# Nanobody variants against a Frankia helix-turn-helix domain

Target, a helix-turn-helix domain from Frankia: MADVDVVEAVPGDLVPRAAIPDRWPVITARMARRLTSERRIPSWTVGRRVFVSAGDVESWLAACRRPAA

Starting nanobody, numbered sequentially along its chain: QVQLVESGGGLVQAGDSLTLSCAASGRIDSSYVFGWFRQHPGKEREFVASIFWAVDYTYYADSVKGRFTISRDDVKNMVYLQMNSLKPEDTAVYYCAASDDDGSPSRAENYEYWGQGTQVTVSS

The two are predicted to dock like this:
Amino acid sequence: MADVDVVEAVPGDLVPRAAIPDRWPVITARMARRLTSERRIPSWTVGRRVFVSAGDVESWLAACRRPAA
Amino acid sequence: QVQLVESGGGLVQAGDSLTLSCAASGRIDSSYVFGWFRQHPGKEREFVASIFWAVDYTYYADSVKGRFTISRDDVKNMVYLQMNSLKPEDTAVYYCAASDDDGSPSRAENYEYWGQGTQVTVSS
């Protein structure tokens, strides 16, 4: 029996912190660590790995926009 | 200490498929990331694909996206690279690599353990 689509647990949206600079090159590895350590975006820790939601990273980037005057 | 052994390389024709295997042994846990890199003659190793063990997160170089698939078998401690629609420019020595470091998985310098490499040759 095929699985019924349910609201997915965030694994499809979770990105390892280590992979953030690969997916969003504007974010350095140092900044990625600061985003989680300073709790600027939500994070999840599984063992020794830290994860974030891709949506939360994109929302943070969108909030960084400075409109031209 | 982690040991990696690649297999499955060979000579194929353009358009063919080929699957590379990487057998991992030693002290491996869910914190590891595994990567495939390739090296053309006279060039530095270039990133192909990576997979995080804990959450099955994968990432691909643009040049292989849609054609290559990285996967894993956590019972057998195997990492695979399924290569479809092969092109002559895919000709290279392919290396399996592993690390539990927090550095970017697309950068070769962040990997501690490397296999011996397996040659893939794609003729037209």

Every structure and binding outcome here is computed, not measured.

1. What does V33A/D102Y do to the starting nanobody, whose V33 in CDR1 grazes target R49 and whose D102 in CDR3 forms a salt bridge with target R17? Prediction: The variant underperforms in silico, with no reliable bound pose. Tyrosine cannot replace the charge pairing, a plausible cost, though the V33 swap may also matter.

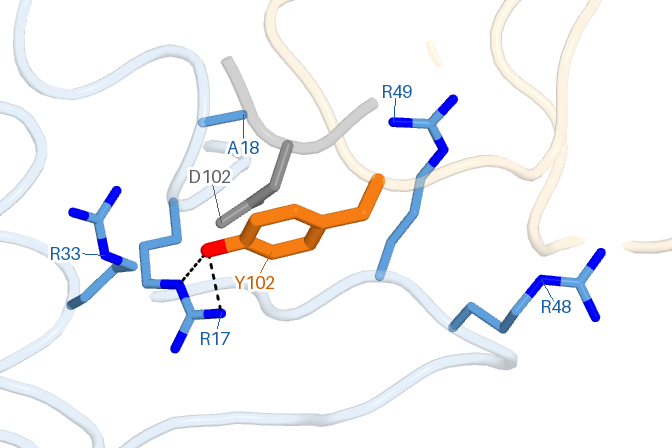
D102Y near target R17, R48 and R49, with the old side chain gray, the new one orange and target residues blue, as in every close-up. Dashes in these pictures mark polar contacts in a single prediction; a bond that most other predictions lack is treated as absent in the text.

2. Binder S31 packs against and hydrogen-bonds to target R48, and its backbone bonds to R49. Y57 in CDR2 lies on target V15, P16 and A19. How does S31Q/Y57T fare? Prediction: Computed binding goes down, and the model cannot place the nanobody confidently. Threonine may cover too little of that nonpolar patch, or glutamine may be too long.

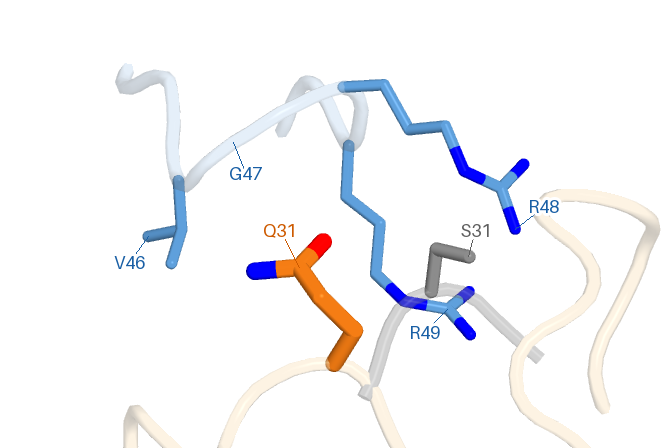
S31Q beside target V46, G47, R48 and R49.

3. What about S31N/V55I, which changes the same serine beside target R48 and a CDR2 valine resting on target F51? Prediction: This variant is predicted to bind more tightly and becomes the current lead. N31 hydrogen-bonds to the R48 backbone, keeping the packing and the backbone bond to R49, while I55 reaches L14 as well as F51. Binder A54 gains contact with target V46 and F51, though binder D29 loses its salt bridge to R48. Broader nonpolar packing may explain the gain, but neither swap is tested alone.

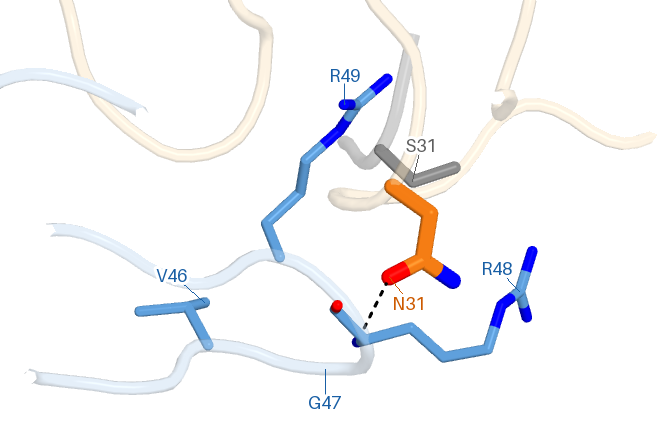
S31N with target residues V46 to R49.

4. Binder V33 only brushes target R49. What happens with V33Y? Prediction: The swap is expected to hurt. Tyrosine packs against R49, and binder D100 gains a backbone bond to that arginine, but binder A54 leaves target F51 and binder P105 leaves target A19. The bulky ring may nudge the nanobody off its other contacts.

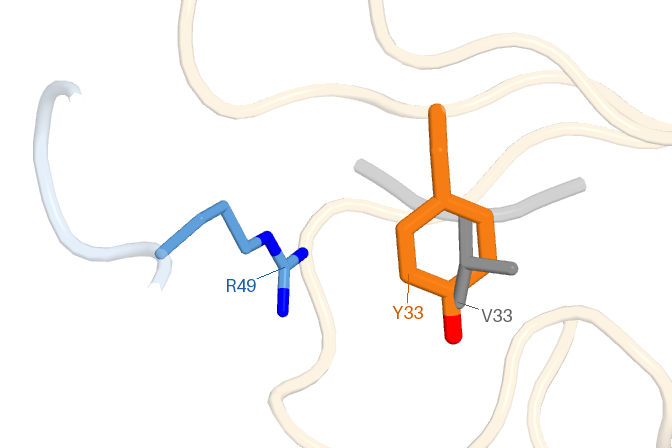
V33Y next to target R49.

5. How does S30T/S99P affect binding, given that binder S30 skims target V46 and R49, and binder S99 skims R49? Prediction: Computed binding drops sharply, leaving no dependable pose. Such light contacts do not explain the result. Proline might distort the start of CDR3, but its effect cannot be separated from threonine's.

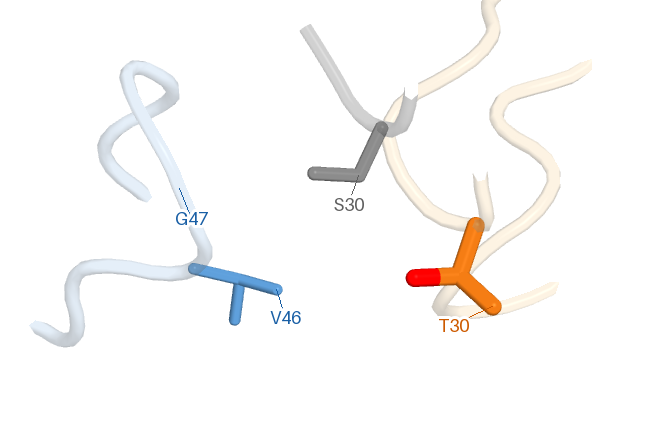
S30T near target V46 and G47.

6. The ring of binder Y57 covers target V15, P16 and A19. What follows from Y57F, which removes only its hydroxyl? Prediction: The variant is predicted to bind more weakly than the current lead. Phenylalanine touches the same residues, so the contacts leave the preference for tyrosine unexplained.

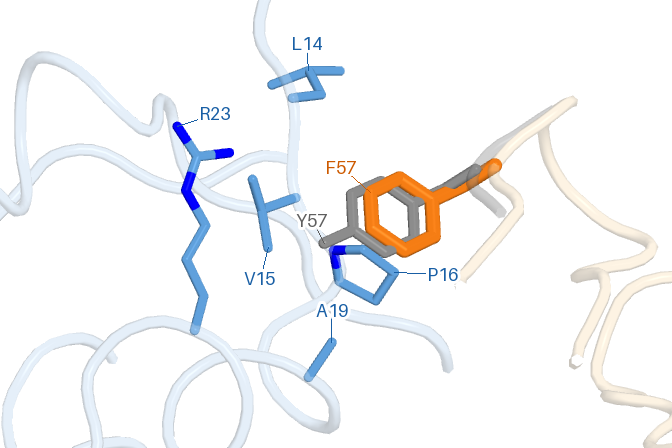
Y57F among target L14, V15, P16, A19 and R23.

7. Binder F52 in CDR2 sits against target P16, A18 and R49, and the backbone of binder D101 hydrogen-bonds to R49. What is the effect of F52L/D101S? Prediction: The pair underperforms in silico, and its placement is uncertain. Serine can in principle make the same backbone bond, so suspicion falls on the lost aromatic ring, without proof.

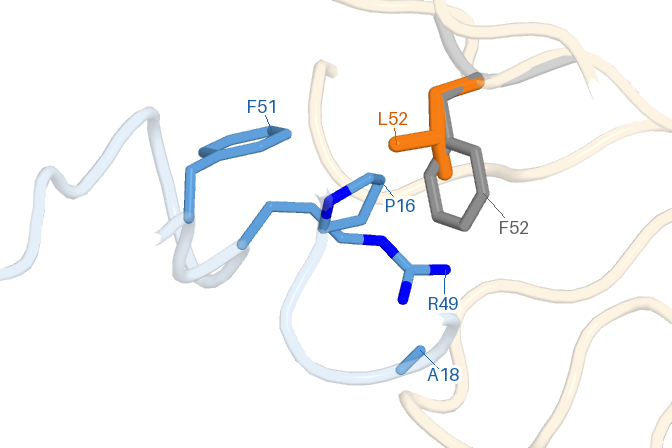
F52L near target P16, A18, R49 and F51, with the variant overlaid on the earlier design's pose.

8. In CDR3, binder S104 hydrogen-bonds to target D22. What does S104V do? Prediction: Computed binding goes up substantially, and V104 joins the current lead. Valine gives up the hydrogen bond and packs on target P21. Binder F52 gains contact with A19, and binder D100 and S106 gain backbone bonds to R48 and D22 respectively, while binder A54 loses V46. A small nonpolar side chain probably suits the proline ring and helps seat the whole loop.

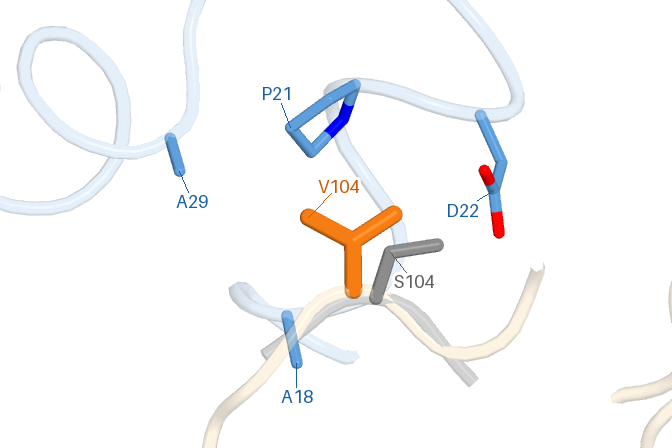
S104V with target A18, P21, D22 and A29.

9. Binder N31 holds target R48 and R49, while binder F52 now spans target P16, A18, A19 and R49. How does N31G/F52L compare? Prediction: It is predicted to bind far more weakly. Glycine keeps only the backbone bond to R49, and leucine retains P16 and R49 but trades both alanines for target F51. Binder D29 regains its R48 salt bridge and binder V33 packs on R49, yet these apparently cannot offset the lost side-chain contacts.

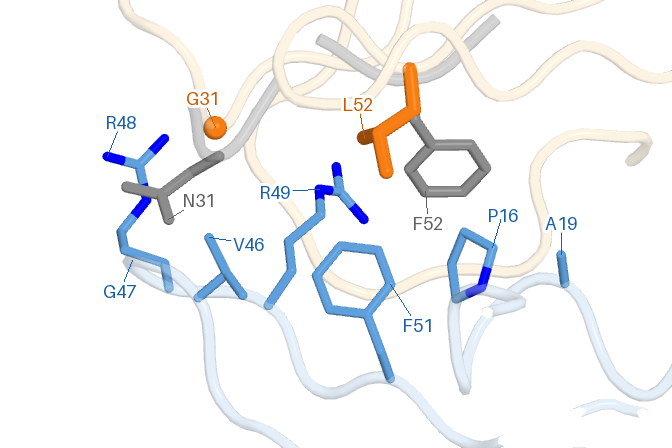
F52L and N31G with target P16, A19, R48, R49 and F51.

10. Binder Y59 in CDR2 packs on target D22 and hydrogen-bonds to its backbone, while binder D101 bonds to target R49 through its own backbone. What comes of Y59F/D101Q? Prediction: The variant outperforms the current lead in silico and replaces it. F59 keeps the packing without the hydrogen bond, and Q101 keeps the backbone bond. The hydroxyl and the charge seem dispensable, but no new contact accounts for the gain or shows which swap supplies it.

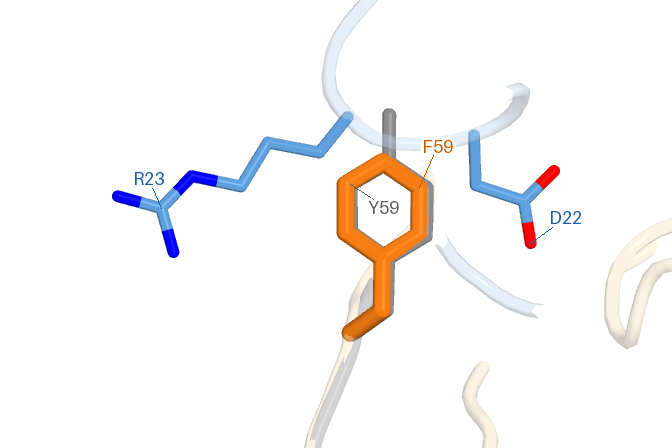
Y59F beside target D22 and R23.

11. Binder D102 now forms salt bridges with both target R17 and R49. What happens with D102R? Prediction: Computed binding goes down. Both bridges disappear, the new arginine sits close to R17, and binder A54 loses target F51. Replacing attraction with repulsion between like charges is the likely cause.

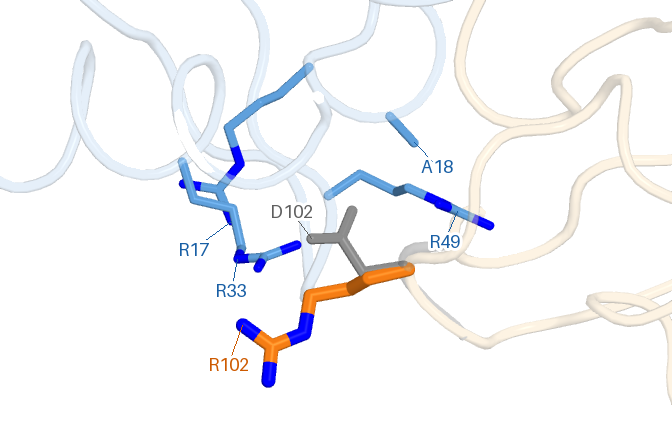
D102R among target R17, A18, R33 and R49.

12. Binder P105 in CDR3 rests on A18 and A19 of a target helix. How does P105F fare? Prediction: The swap is expected to hurt badly. Phenylalanine still touches both alanines, but binder F52 loses A19 and binder S106 loses a backbone bond to target D22. Proline's compact, rigid ring probably holds the loop in a shape that suits its neighbours.

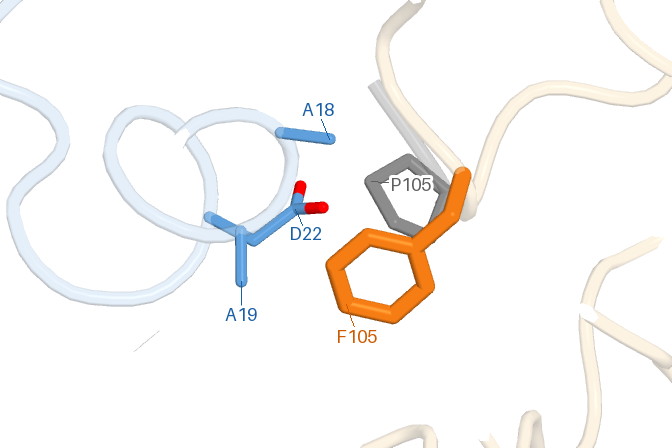
P105F against target A18, A19 and D22.

13. What does V104Q/S106R do, when binder V104 lies on target P21 and binder S106 hydrogen-bonds to target D22 through both backbone and side chain? Prediction: The variant underperforms by a wide margin in silico. Q104 packs on P21 and D22 and hydrogen-bonds to D22. R106 keeps the backbone bond and packs on D22, but loses the side-chain bond and forms no salt bridge. Long polar side chains may fit poorly here, though either swap could be responsible.

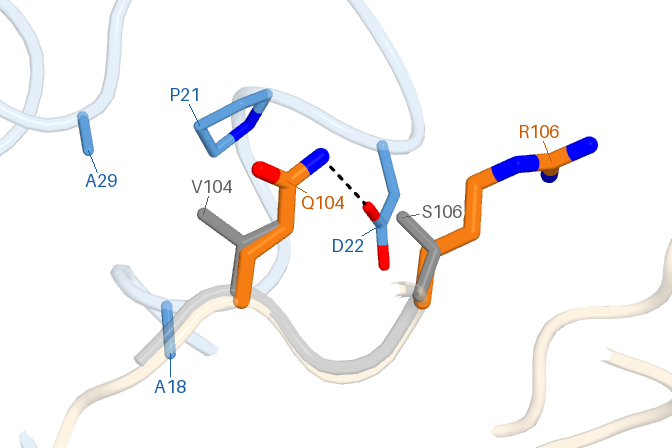
V104Q and S106R near target A18, P21, D22 and A29.

14. What is the effect of P105S, which puts a small polar residue where the binder's proline packs on target A18 and A19? Prediction: Computed binding falls steeply. Serine trades that packing for a backbone-to-backbone bond with A18 and a hydrogen bond to D22. Binder F52 shifts from A19 to A18, and binder S99 gains a backbone bond to R49. Since both a larger and a smaller replacement fare poorly, proline's shape and rigidity seem to matter more than extra hydrogen bonds.

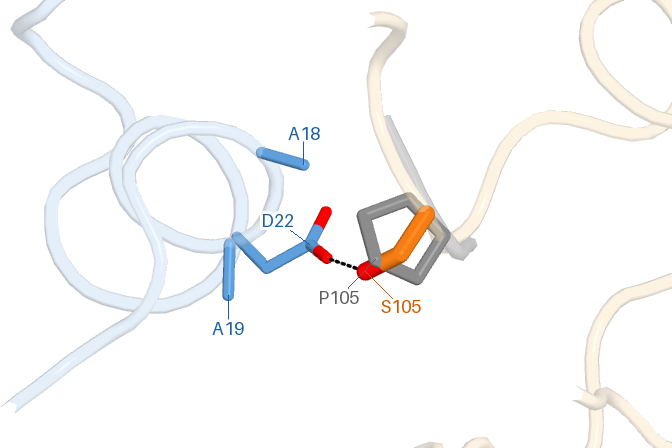
P105S alongside target A18, A19 and D22.

15. Binder Y57 covers target V15, P16 and A19, while binder G103 lightly touches target A18. How does Y57L/G103R compare with the current lead? Prediction: It is predicted to bind much more weakly, with no trustworthy pose. Leucine lacks tyrosine's flat ring, and arginine adds bulk and positive charge to a loop that faces target arginines. Either could be the problem.

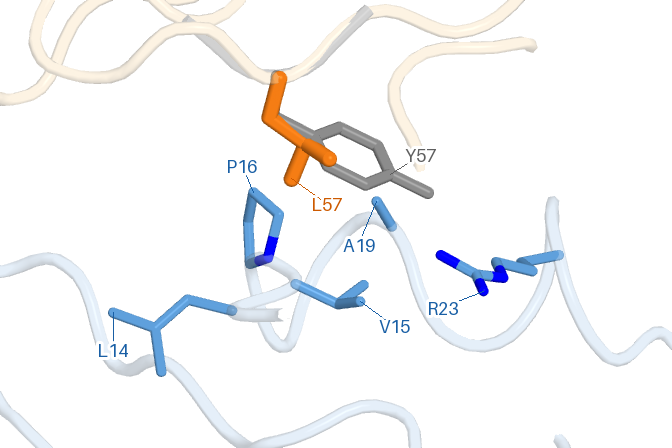
Y57L near target V15, P16 and A19, with the variant overlaid on the earlier design's pose.

16. What about V33D/I55M, where binder V33 grazes target R49 and binder I55 packs on target L14 and F51? Prediction: The pair is expected to hurt considerably, and no convincing complex emerges. Although aspartate could in principle pair with R49, its charge may be poorly accommodated at the base of CDR1. Flexible methionine may also fit the nonpolar patch less snugly than isoleucine.

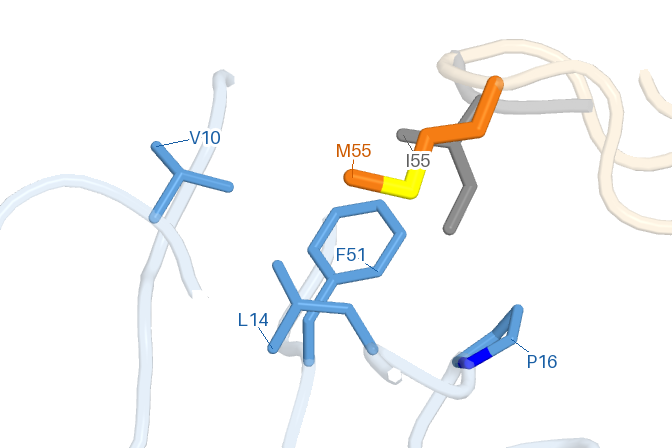
I55M with target V10, L14, P16 and F51.

17. Binder F59 packs on target D22, and binder D100 holds target R48 through a salt bridge and a backbone bond. What follows from F59L/D100S? Prediction: The variant underperforms in silico. Leucine still touches D22, serine keeps the backbone bond and adds an ordinary hydrogen bond to R48, and binder Y57 gains a bond to target R23. The missing salt bridge is a plausible cost, though losing the ring may contribute.

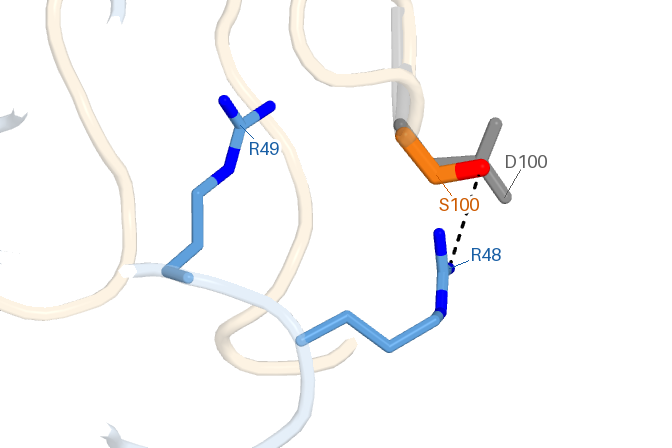
D100S beside target R48 and R49.

18. How does F52Q/D102W fare, replacing the binder's ring on target P16, A19 and R49 and its aspartate bridging target R17 and R49? Prediction: Computed binding goes far down, and the nanobody has no well-defined placement. One swap puts a polar group on a largely nonpolar surface and the other removes a complementary charge, so both may do harm.

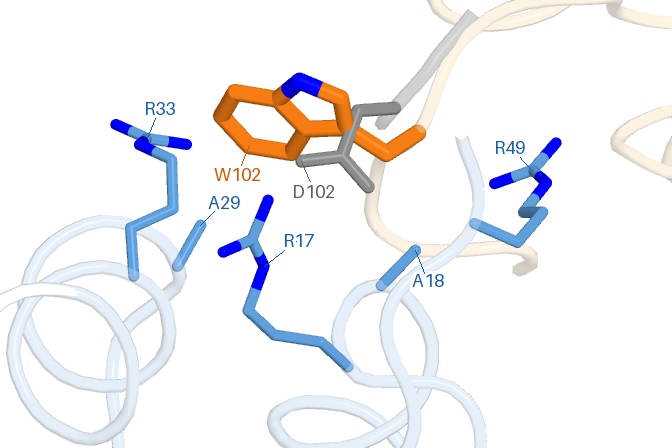
D102W near target R17, R33 and R49, with the variant overlaid on the earlier design's pose.

19. What does D102P/G103V do to the CDR3 stretch where binder D102 pairs with target R17 and R49 and binder G103 brushes target A18? Prediction: The variant is predicted to bind far more weakly, without a credible pose. Proline cannot form the salt bridges, and both new residues restrict the backbone, which may keep the loop from taking its bound shape.

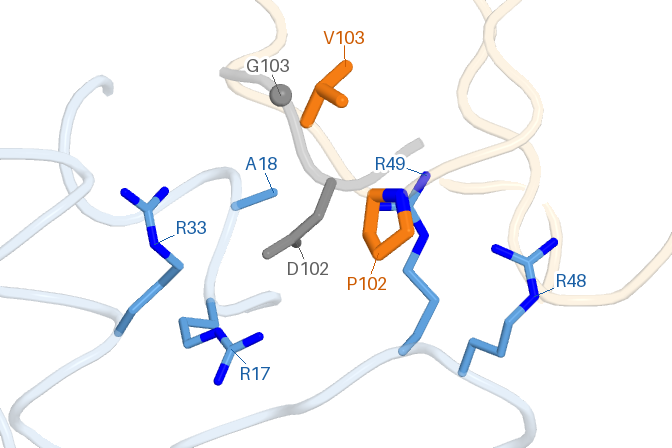
D102P and G103V near target R17, A18 and R49, with the variant overlaid on the earlier design's pose.

The best design overall is variant 10, which carries S31N/V55I/Y59F/D101Q/S104V. It far outperforms the starting nanobody in silico, and its interface is modelled with confidence.

Final sequence: QVQLVESGGGLVQAGDSLTLSCAASGRIDSNYVFGWFRQHPGKEREFVASIFWAIDYTFYADSVKGRFTISRDDVKNMVYLQMNSLKPEDTAVYYCAASDQDGVPSRAENYEYWGQGTQVTVSS

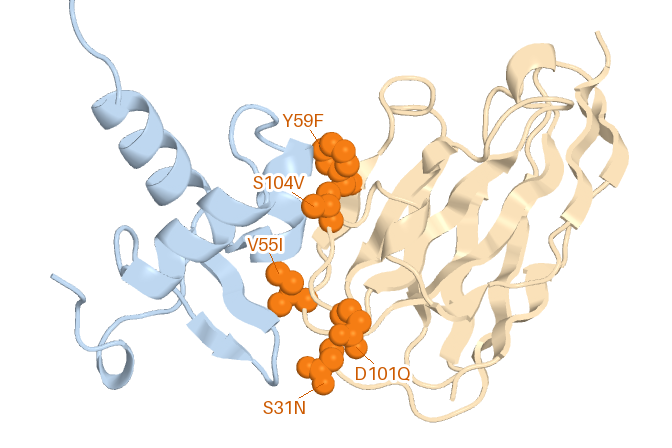
The whole final complex, with the target pale blue, the binder pale orange and the side chains that differ from the start as orange spheres.

The predictions favor a binder that combines close nonpolar packing with well-placed negative charge. In CDR2, they favor aromatic F52 and Y57 over the target surface around P16 and A19, with tyrosine preferred to phenylalanine at 57. Binder A54 and I55 cover target F51, with I55 also reaching L14, and binder F59 rests on target D22. In CDR3, compact nonpolar V104 on target P21 gives the clearest predicted gain from a single swap, rigid P105 suits target A18 and A19, and small polar S106 bonds to target D22.

For the target's arginines, the predictions favor aspartates at binder 100, facing R48, and at 102, facing R17 and R49. Binder N31 adds packing and hydrogen bonds along R48 and R49, while position 101 contributes through its backbone and needs no charge.

They disfavor positive charge at binder 102, a bulky ring at 33, and either phenylalanine or serine at 105. On the weaker evidence of paired swaps, they also argue against removing the rings at 52 and 57, replacing G103, or putting long polar side chains at 104 and 106. An added hydrogen bond is not in itself a sign of better computed binding on this target.